# Side-chain replacements in a minibinder for a periplasmic heavy metal sensor

The target is a periplasmic heavy metal sensor from Chlorobiaceae.

Target sequence: MHYFQKRLIIAFLALIMLPMTTLQAKQNGPGRDSTRDCYQSDKGFAAGLNLTDGQIDLLKKNKSEKRKTMIKLRSDLRLLRVDMAEAASKPNPDMVKIKRISRKIGDVHARLTEERVRGIIYFRSVLNDEQRKILDQRRMQYGMKKGKRTRGHWR

Starting binder sequence: SREMRRFYEEERELLRELGADDDAFDAVDDAYENALDEYRADGDEDVADKLMVELMFIMYMYYQ

Backbone model:
Amino acid sequence: MHYFQKRLIIAFLALIMLPMTTLQAKQNGPGRDSTRDCYQSDKGFAAGLNLTDGQIDLLKKNKSEKRKTMIKLRSDLRLLRVDMAEAASKPNPDMVKIKRISRKIGDVHARLTEERVRGIIYFRSVLNDEQRKILDQRRMQYGMKKGKRTRGHWR
Amino acid sequence: SREMRRFYEEERELLRELGADDDAFDAVDDAYENALDEYRADGDEDVADKLMVELMFIMYMYYQ
């Protein structure tokens, strides 16, 4: 009769995570959406970074400068998926063509990954040391939570 | 605002193309809803910039 001990351990781990949620006890009166906001404290953490107007302007400029590149990469990927679907649906598929399309899809994904990492690197470079520490602490906490959920599949 | 919606839609589209999990989509949707609530309450034109930063933070946090 110890089902409650297992549930208490799970609840205890959730309780350790809950201190971050008390800062988001925002009540909007209408009811339904406010409960999501109250339990999503990790999303409000960026407000605690206290970014200056100059930092925000740098980030906004960088995003604007990269917008055309990101649109092209996403469009390229979408078109390649259409090409693959068409090539794969033929009665006698041309596997040379399919392999070429597959490699192009991989290249676009690699560029998307690079652009995402470049964006993160730039974001960090705009922050001061205190702000970067806050950012890194939150990423560590998220990695611990996600590792816990997927740990059974490491092997 | 139009800029808020643009930031939101661009982020969701990127997550979709990268095959992000539900937690990342939930975080982006919640950030957008919080920004909308703030804009409706105060009409603060800077909310779009705050949303942009929040979305960059979400990408950083969920990037593994």

All structures and binding effects here are model predictions, so experiments might show something different.

## Round 1: L14I

In the binder's first helix, L14 rests against target M70. Set against the starting design, the predicted affinity of the L14I variant comes out ahead.

Isoleucine still touches M70, while the binder shifts and its Y63 leaves target V117. Branching closer to the backbone may seat the helix better, though the contacts give no clear reason. This variant becomes the template, the best design so far and the base for further replacements.

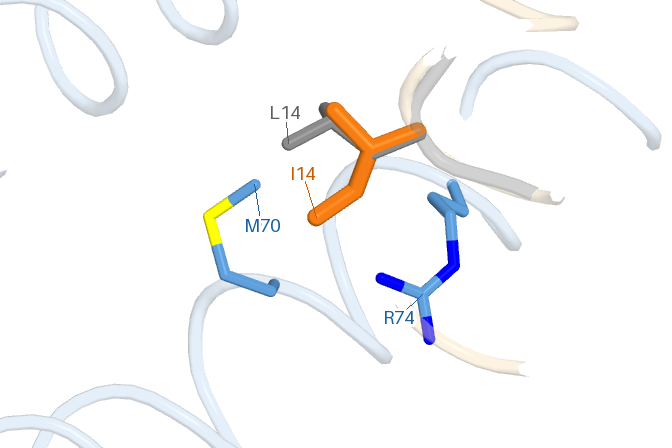
L14I near target M70 and R74, with the old binder overlaid on the new pose, the old side chain gray, the new one orange and target residues blue. In every panel, a dashed line is a polar contact in that particular model; the text counts only contacts that most of the models share.

## Round 2: K50R

K50, in the binder's third helix, touches target C38. K50R is predicted to leave binding about as it is. Arginine leans on target Y39 instead, apparently an even trade that preserves the positive charge. The template keeps K50.

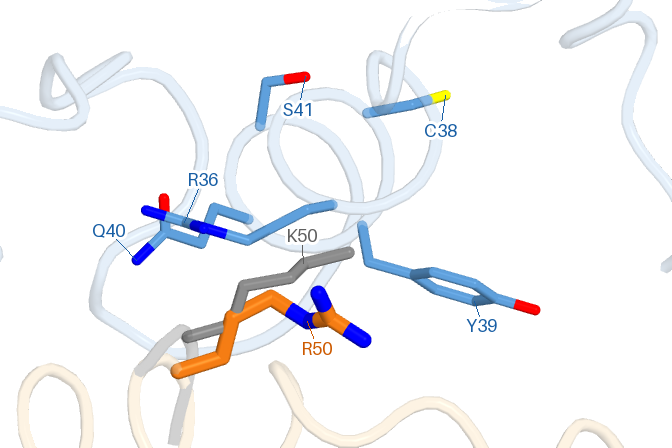
K50R beside target C38, Y39 and Q40.

## Round 3: E17W+M61Y

Binder E17 touches target L77 and forms a salt bridge with R81, while binder M61 lies against target F45, R139 and Y142. After E17W+M61Y, the computed affinity is much lower.

No reliable bound structure emerges. Lost charge pairing and added bulk are both plausible causes, but this pair cannot separate them. Neither replacement is kept.

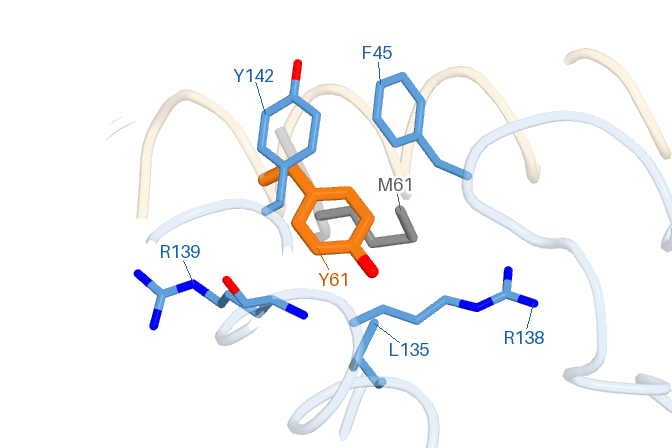
M61Y among target F45, R138, R139 and Y142.

## Round 4: E17W+D37G

The same replacement of E17, the partner of target R81, now comes with one at binder D37, a second-helix residue with no lasting target contact. This variant's predicted affinity falls far behind the template's.

Its placement is too uncertain to read contacts from. Glycine tends to destabilize helices, which could matter even away from the interface. The template stands.

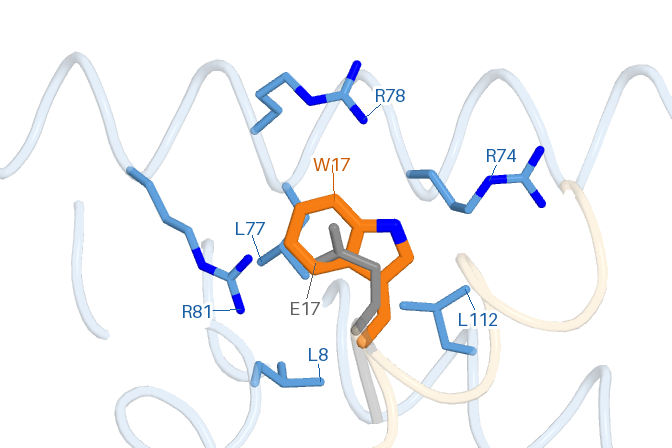
E17W overlaid on the earlier design's pose, near target R74, L77, R78 and R81.

## Round 5: M52L

M52, in the third helix, nestles against target L59, K60 and K63. M52L in the binder weakens modelled binding.

Leucine has the same neighbors in a shifted pose, so the contacts alone do not explain the loss. Methionine's flexible, unbranched chain may follow this surface more closely, and it stays.

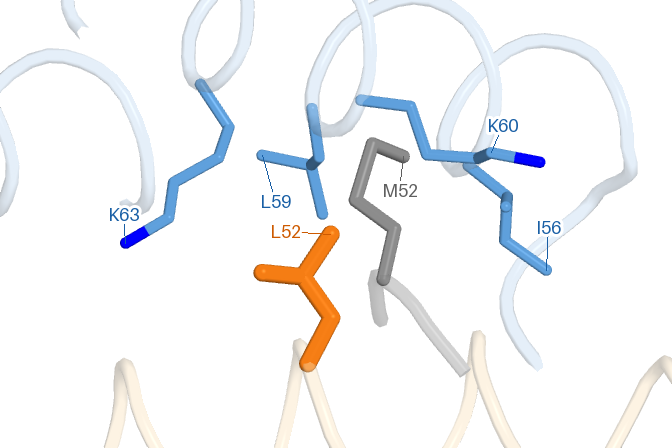
M52L against target I56, L59, K60 and K63.

## Round 6: E17W

This time binder E17, which meets target L77 and R81, changes alone. After E17W, the expected affinity is lower.

Tryptophan lies against target L77, H109 and L112, and binder Q64 gains a hydrogen bond to target R139. These gains seem not to repay the loss of an acid beside an arginine-rich surface. The drop is smaller than in rounds 3 and 4, suggesting that M61Y and D37G each added a cost there. E17 remains.

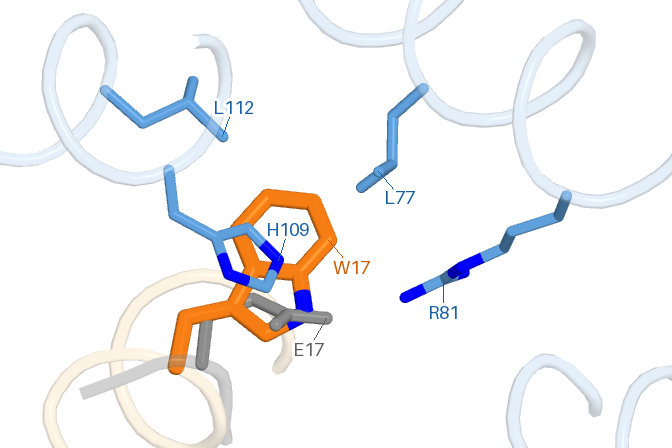
E17W near target L77, R81, H109 and L112, with the old binder overlaid on the new pose.

## Round 7: Y63W

Y63, in the binder's tail, touches target R116 and makes a backbone hydrogen bond with it. In predicted affinity, the Y63W variant comes out roughly even with the template.

The larger ring spreads across target R116, V117 and I120, but the hydrogen bond disappears, and the two effects may cancel. Y63 is retained.

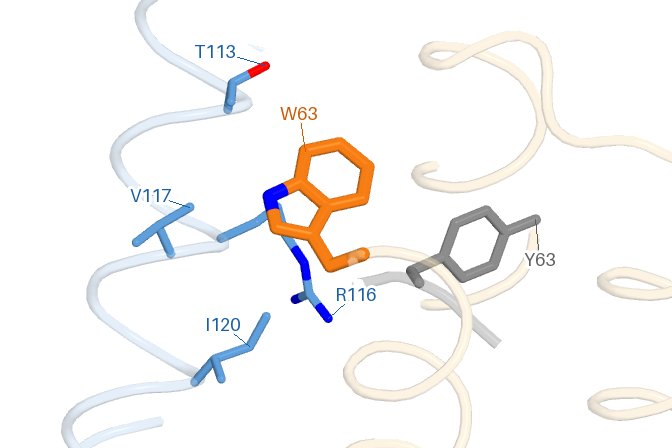
Y63W beside target R116, V117 and I120.

## Round 8: Y60V

Binder Y60, in the third helix, sits among target I120, R124, L135 and R139 and hydrogen-bonds to R124 and D136. Y60V greatly weakens predicted binding.

The variant has no trustworthy pose. Valine is short and lacks a hydroxyl group, so it probably can neither fill the site nor replace those hydrogen bonds. The template keeps its tyrosine.

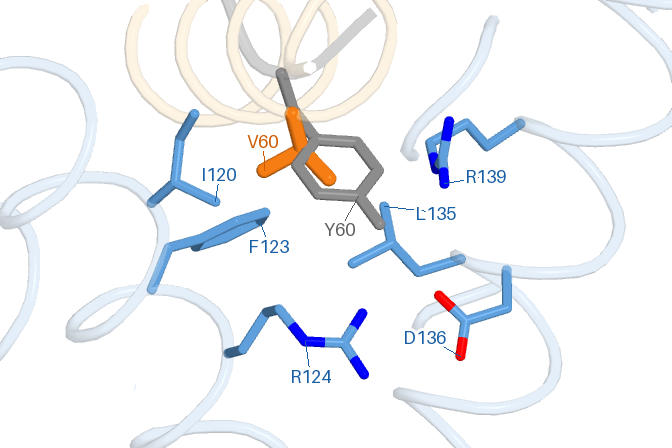
Y60V among target I120, R124, L135, D136 and R139.

## Round 9: L18M+F57V

Binder L18 touches target L112 and R116, and binder F57 presses into a largely hydrophobic target patch of F45, A46, L49, L135 and R138. After L18M+F57V, the modelled affinity is much higher.

M18 keeps R116, while V57 keeps F45, A46 and L135 and picks up target F123. As the binder moves, its E17 switches salt-bridge partners from target R81 to R74, and its Y63 stops resting on R116. A smaller residue at 57 may let the third helix settle more snugly, or methionine may adapt better at 18. Neither is tested alone, and both enter the template.

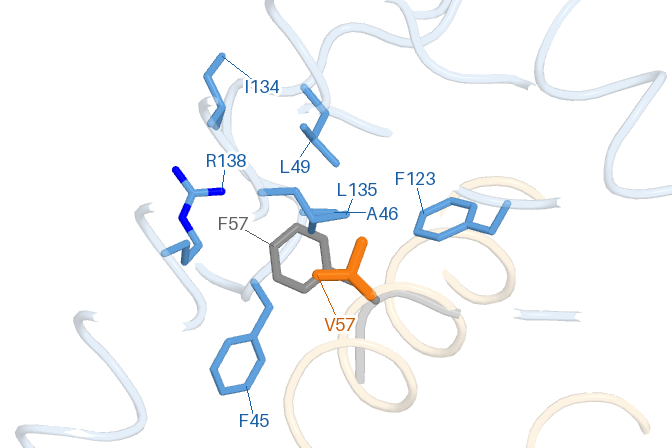
F57V among target F45, A46, L49, F123 and L135.

## Round 10: D49F+M61Y

Binder D49 touches target I56 and forms a salt bridge with K60. Binder M61 now contacts target F45, R138, R139 and Y142. Against the updated template, the computed affinity of D49F+M61Y comes out behind.

F49 still touches K60 but cannot pair with its charge and loses I56, while Y61 trades target Y142 for L135. Either change could be responsible, and neither is carried forward.

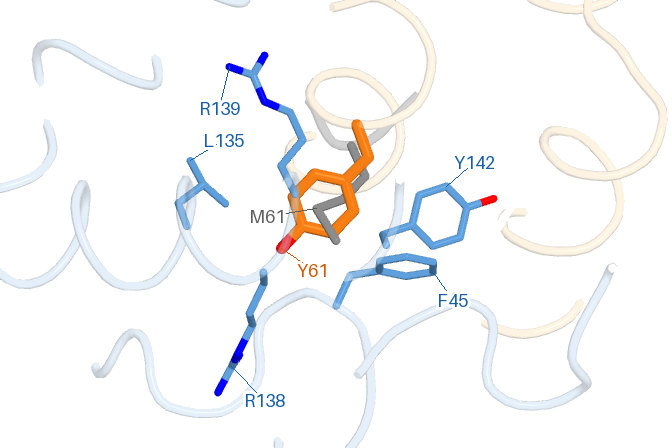
M61Y beside target F45, L135, R138, R139 and Y142.

## Round 11: F7L

F7, in the first helix, leans on target K63. F7L in the binder is predicted to strengthen binding.

Leucine preserves that contact as the pose adjusts. Binder E3 gains a salt bridge to target R67, although binder E13 loses its bridge to R78 and binder E17 packs less against R74. The smaller side chain may let the start of the helix approach the target more favorably. F7L joins the template.

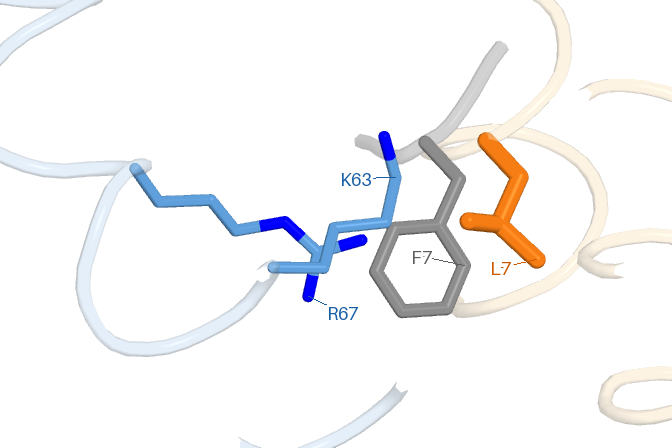
F7L next to target K63 and R67.

## Round 12: D42T

D42, in the binder's second helix, has no consistent partner on the target. After D42T, the predicted affinity is about the same.

Threonine finds no partner either, which probably explains the indifference, though binder Y63 slides from target R139 to R116. The template is unchanged.

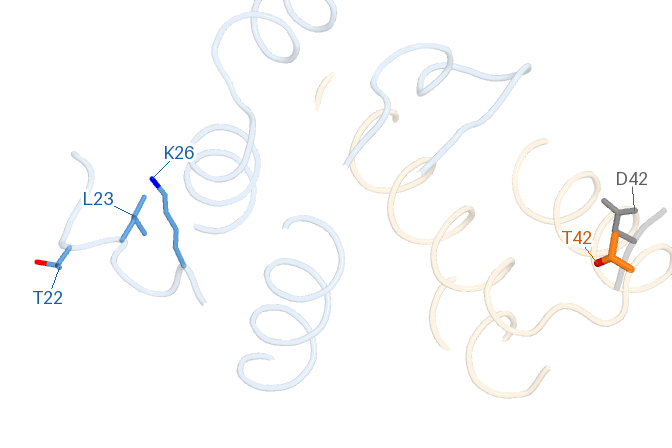
D42T shown with target T22, L23 and K26.

## Round 13: E54M+M61F

Binder E54 lies against target G44 and F45 and hydrogen-bonds to the backbone of F45 and A46. Binder M61 also touches F45, along with R138, R139 and Y142. The expected affinity of E54M+M61F trails the template's by a wide margin.

There is no dependable pose to inspect. Methionine cannot reproduce glutamate's hydrogen bonds to that target loop, and a rigid ring may fit poorly at 61, but their shares of the loss are unknown. Both are dropped.

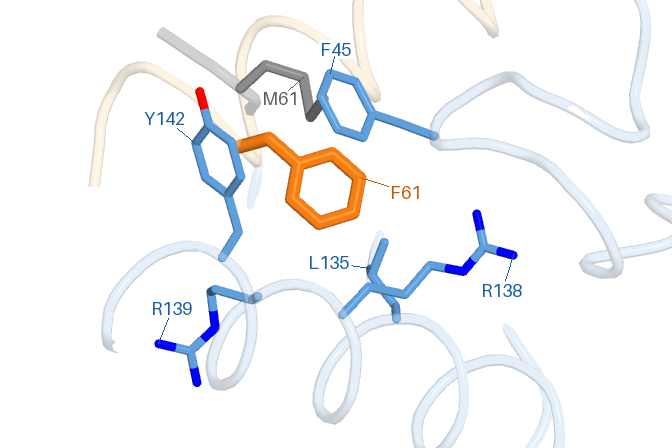
M61F among target F45, R138, R139 and Y142.

## Round 14: D21S

D21, in a binder loop, forms a salt bridge with target K146. D21S leaves modelled binding essentially unchanged.

Serine only grazes K146, so the bridge seems to contribute little, as is common for charge pairs exposed to water. D21 stays in the template.

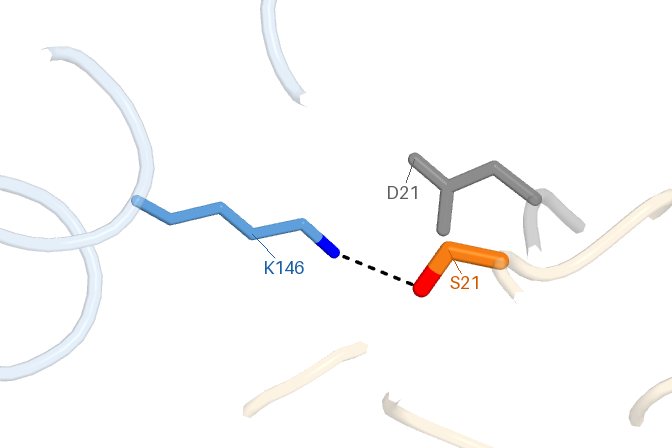
D21S beside target K146.

## Round 15: Y60R

Binder Y60 still sits against target I120 and L135, with hydrogen bonds to R124 and D136 and a backbone hydrogen bond with R139. After Y60R, the computed affinity is far lower.

The binder cannot be placed with confidence. Arginine would bring a positive charge close to target R124 and R139. Taken with Y60V, this suggests that the site depends on tyrosine's combination of ring and hydroxyl, so Y60 stays.

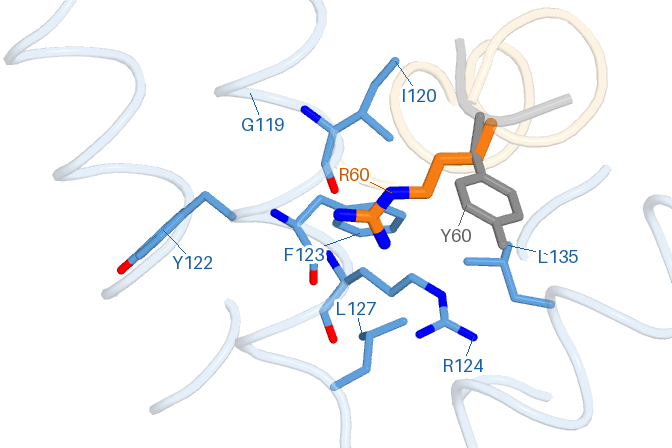
Y60R overlaid on the earlier design's pose, near target I120, F123, R124 and L135.

## Round 16: N34W+D37Y

Neither N34 nor D37, both in the binder's second helix, holds a stable contact with the target. The predicted affinity of N34W+D37Y comes out about level with the template's.

W34 reaches target Y39 and Q40, Y37 remains unengaged, and binder Y63 gains a backbone hydrogen bond with target R139. The new contacts bring no evident benefit, perhaps because they are peripheral, and the pair is not adopted.

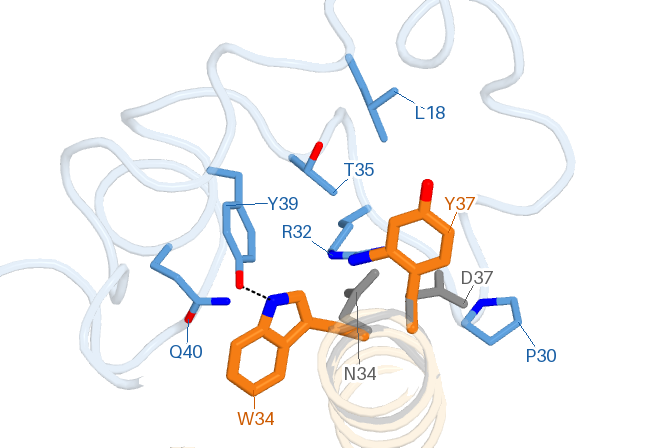
N34W+D37Y near target T35, Y39 and Q40, with the old binder overlaid on the new pose.

## The final design: F7L+L14I+L18M+F57V

The best design overall combines the replacements from rounds 1, 9 and 11. It is predicted to bind far better than the starting design, and its interface is modelled with confidence.

Final binder sequence: SREMRRLYEEEREILREMGADDDAFDAVDDAYENALDEYRADGDEDVADKLMVELMVIMYMYYQ

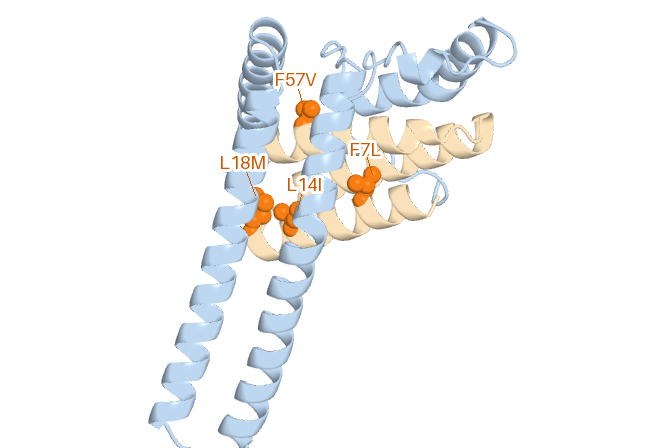
The whole final complex, with the target pale blue, the binder pale orange and side chains that differ from the start as orange spheres.

## What this target wants from a binder

The predictions favor a hydrophobic third helix secured by hydrogen bonds. The clearest preference is tyrosine at binder position 60, between target I120 and L135 and bonded to R124 and D136. Methionine is preferred to leucine at 52. Compact V57, flexible M61 and hydrogen-bonding E54 gather around target F45, and D49 pairs with target K60, though the evidence for these comes only from paired replacements.

On the binder's first helix, the predictions favor medium-sized, nonaromatic side chains at 7, 14 and, in company with V57, 18. Beside them, acidic E3, E10 and E17 meet target K63, R67 and R74.

The modelled results argue against valine or arginine at binder position 60 and tryptophan at 17, and more tentatively against aromatic rings at 61 and glycine at 37. Extra contacts alone are a poor guide: the variants with tryptophan at 34 or 63 touch more of the target with no predicted gain.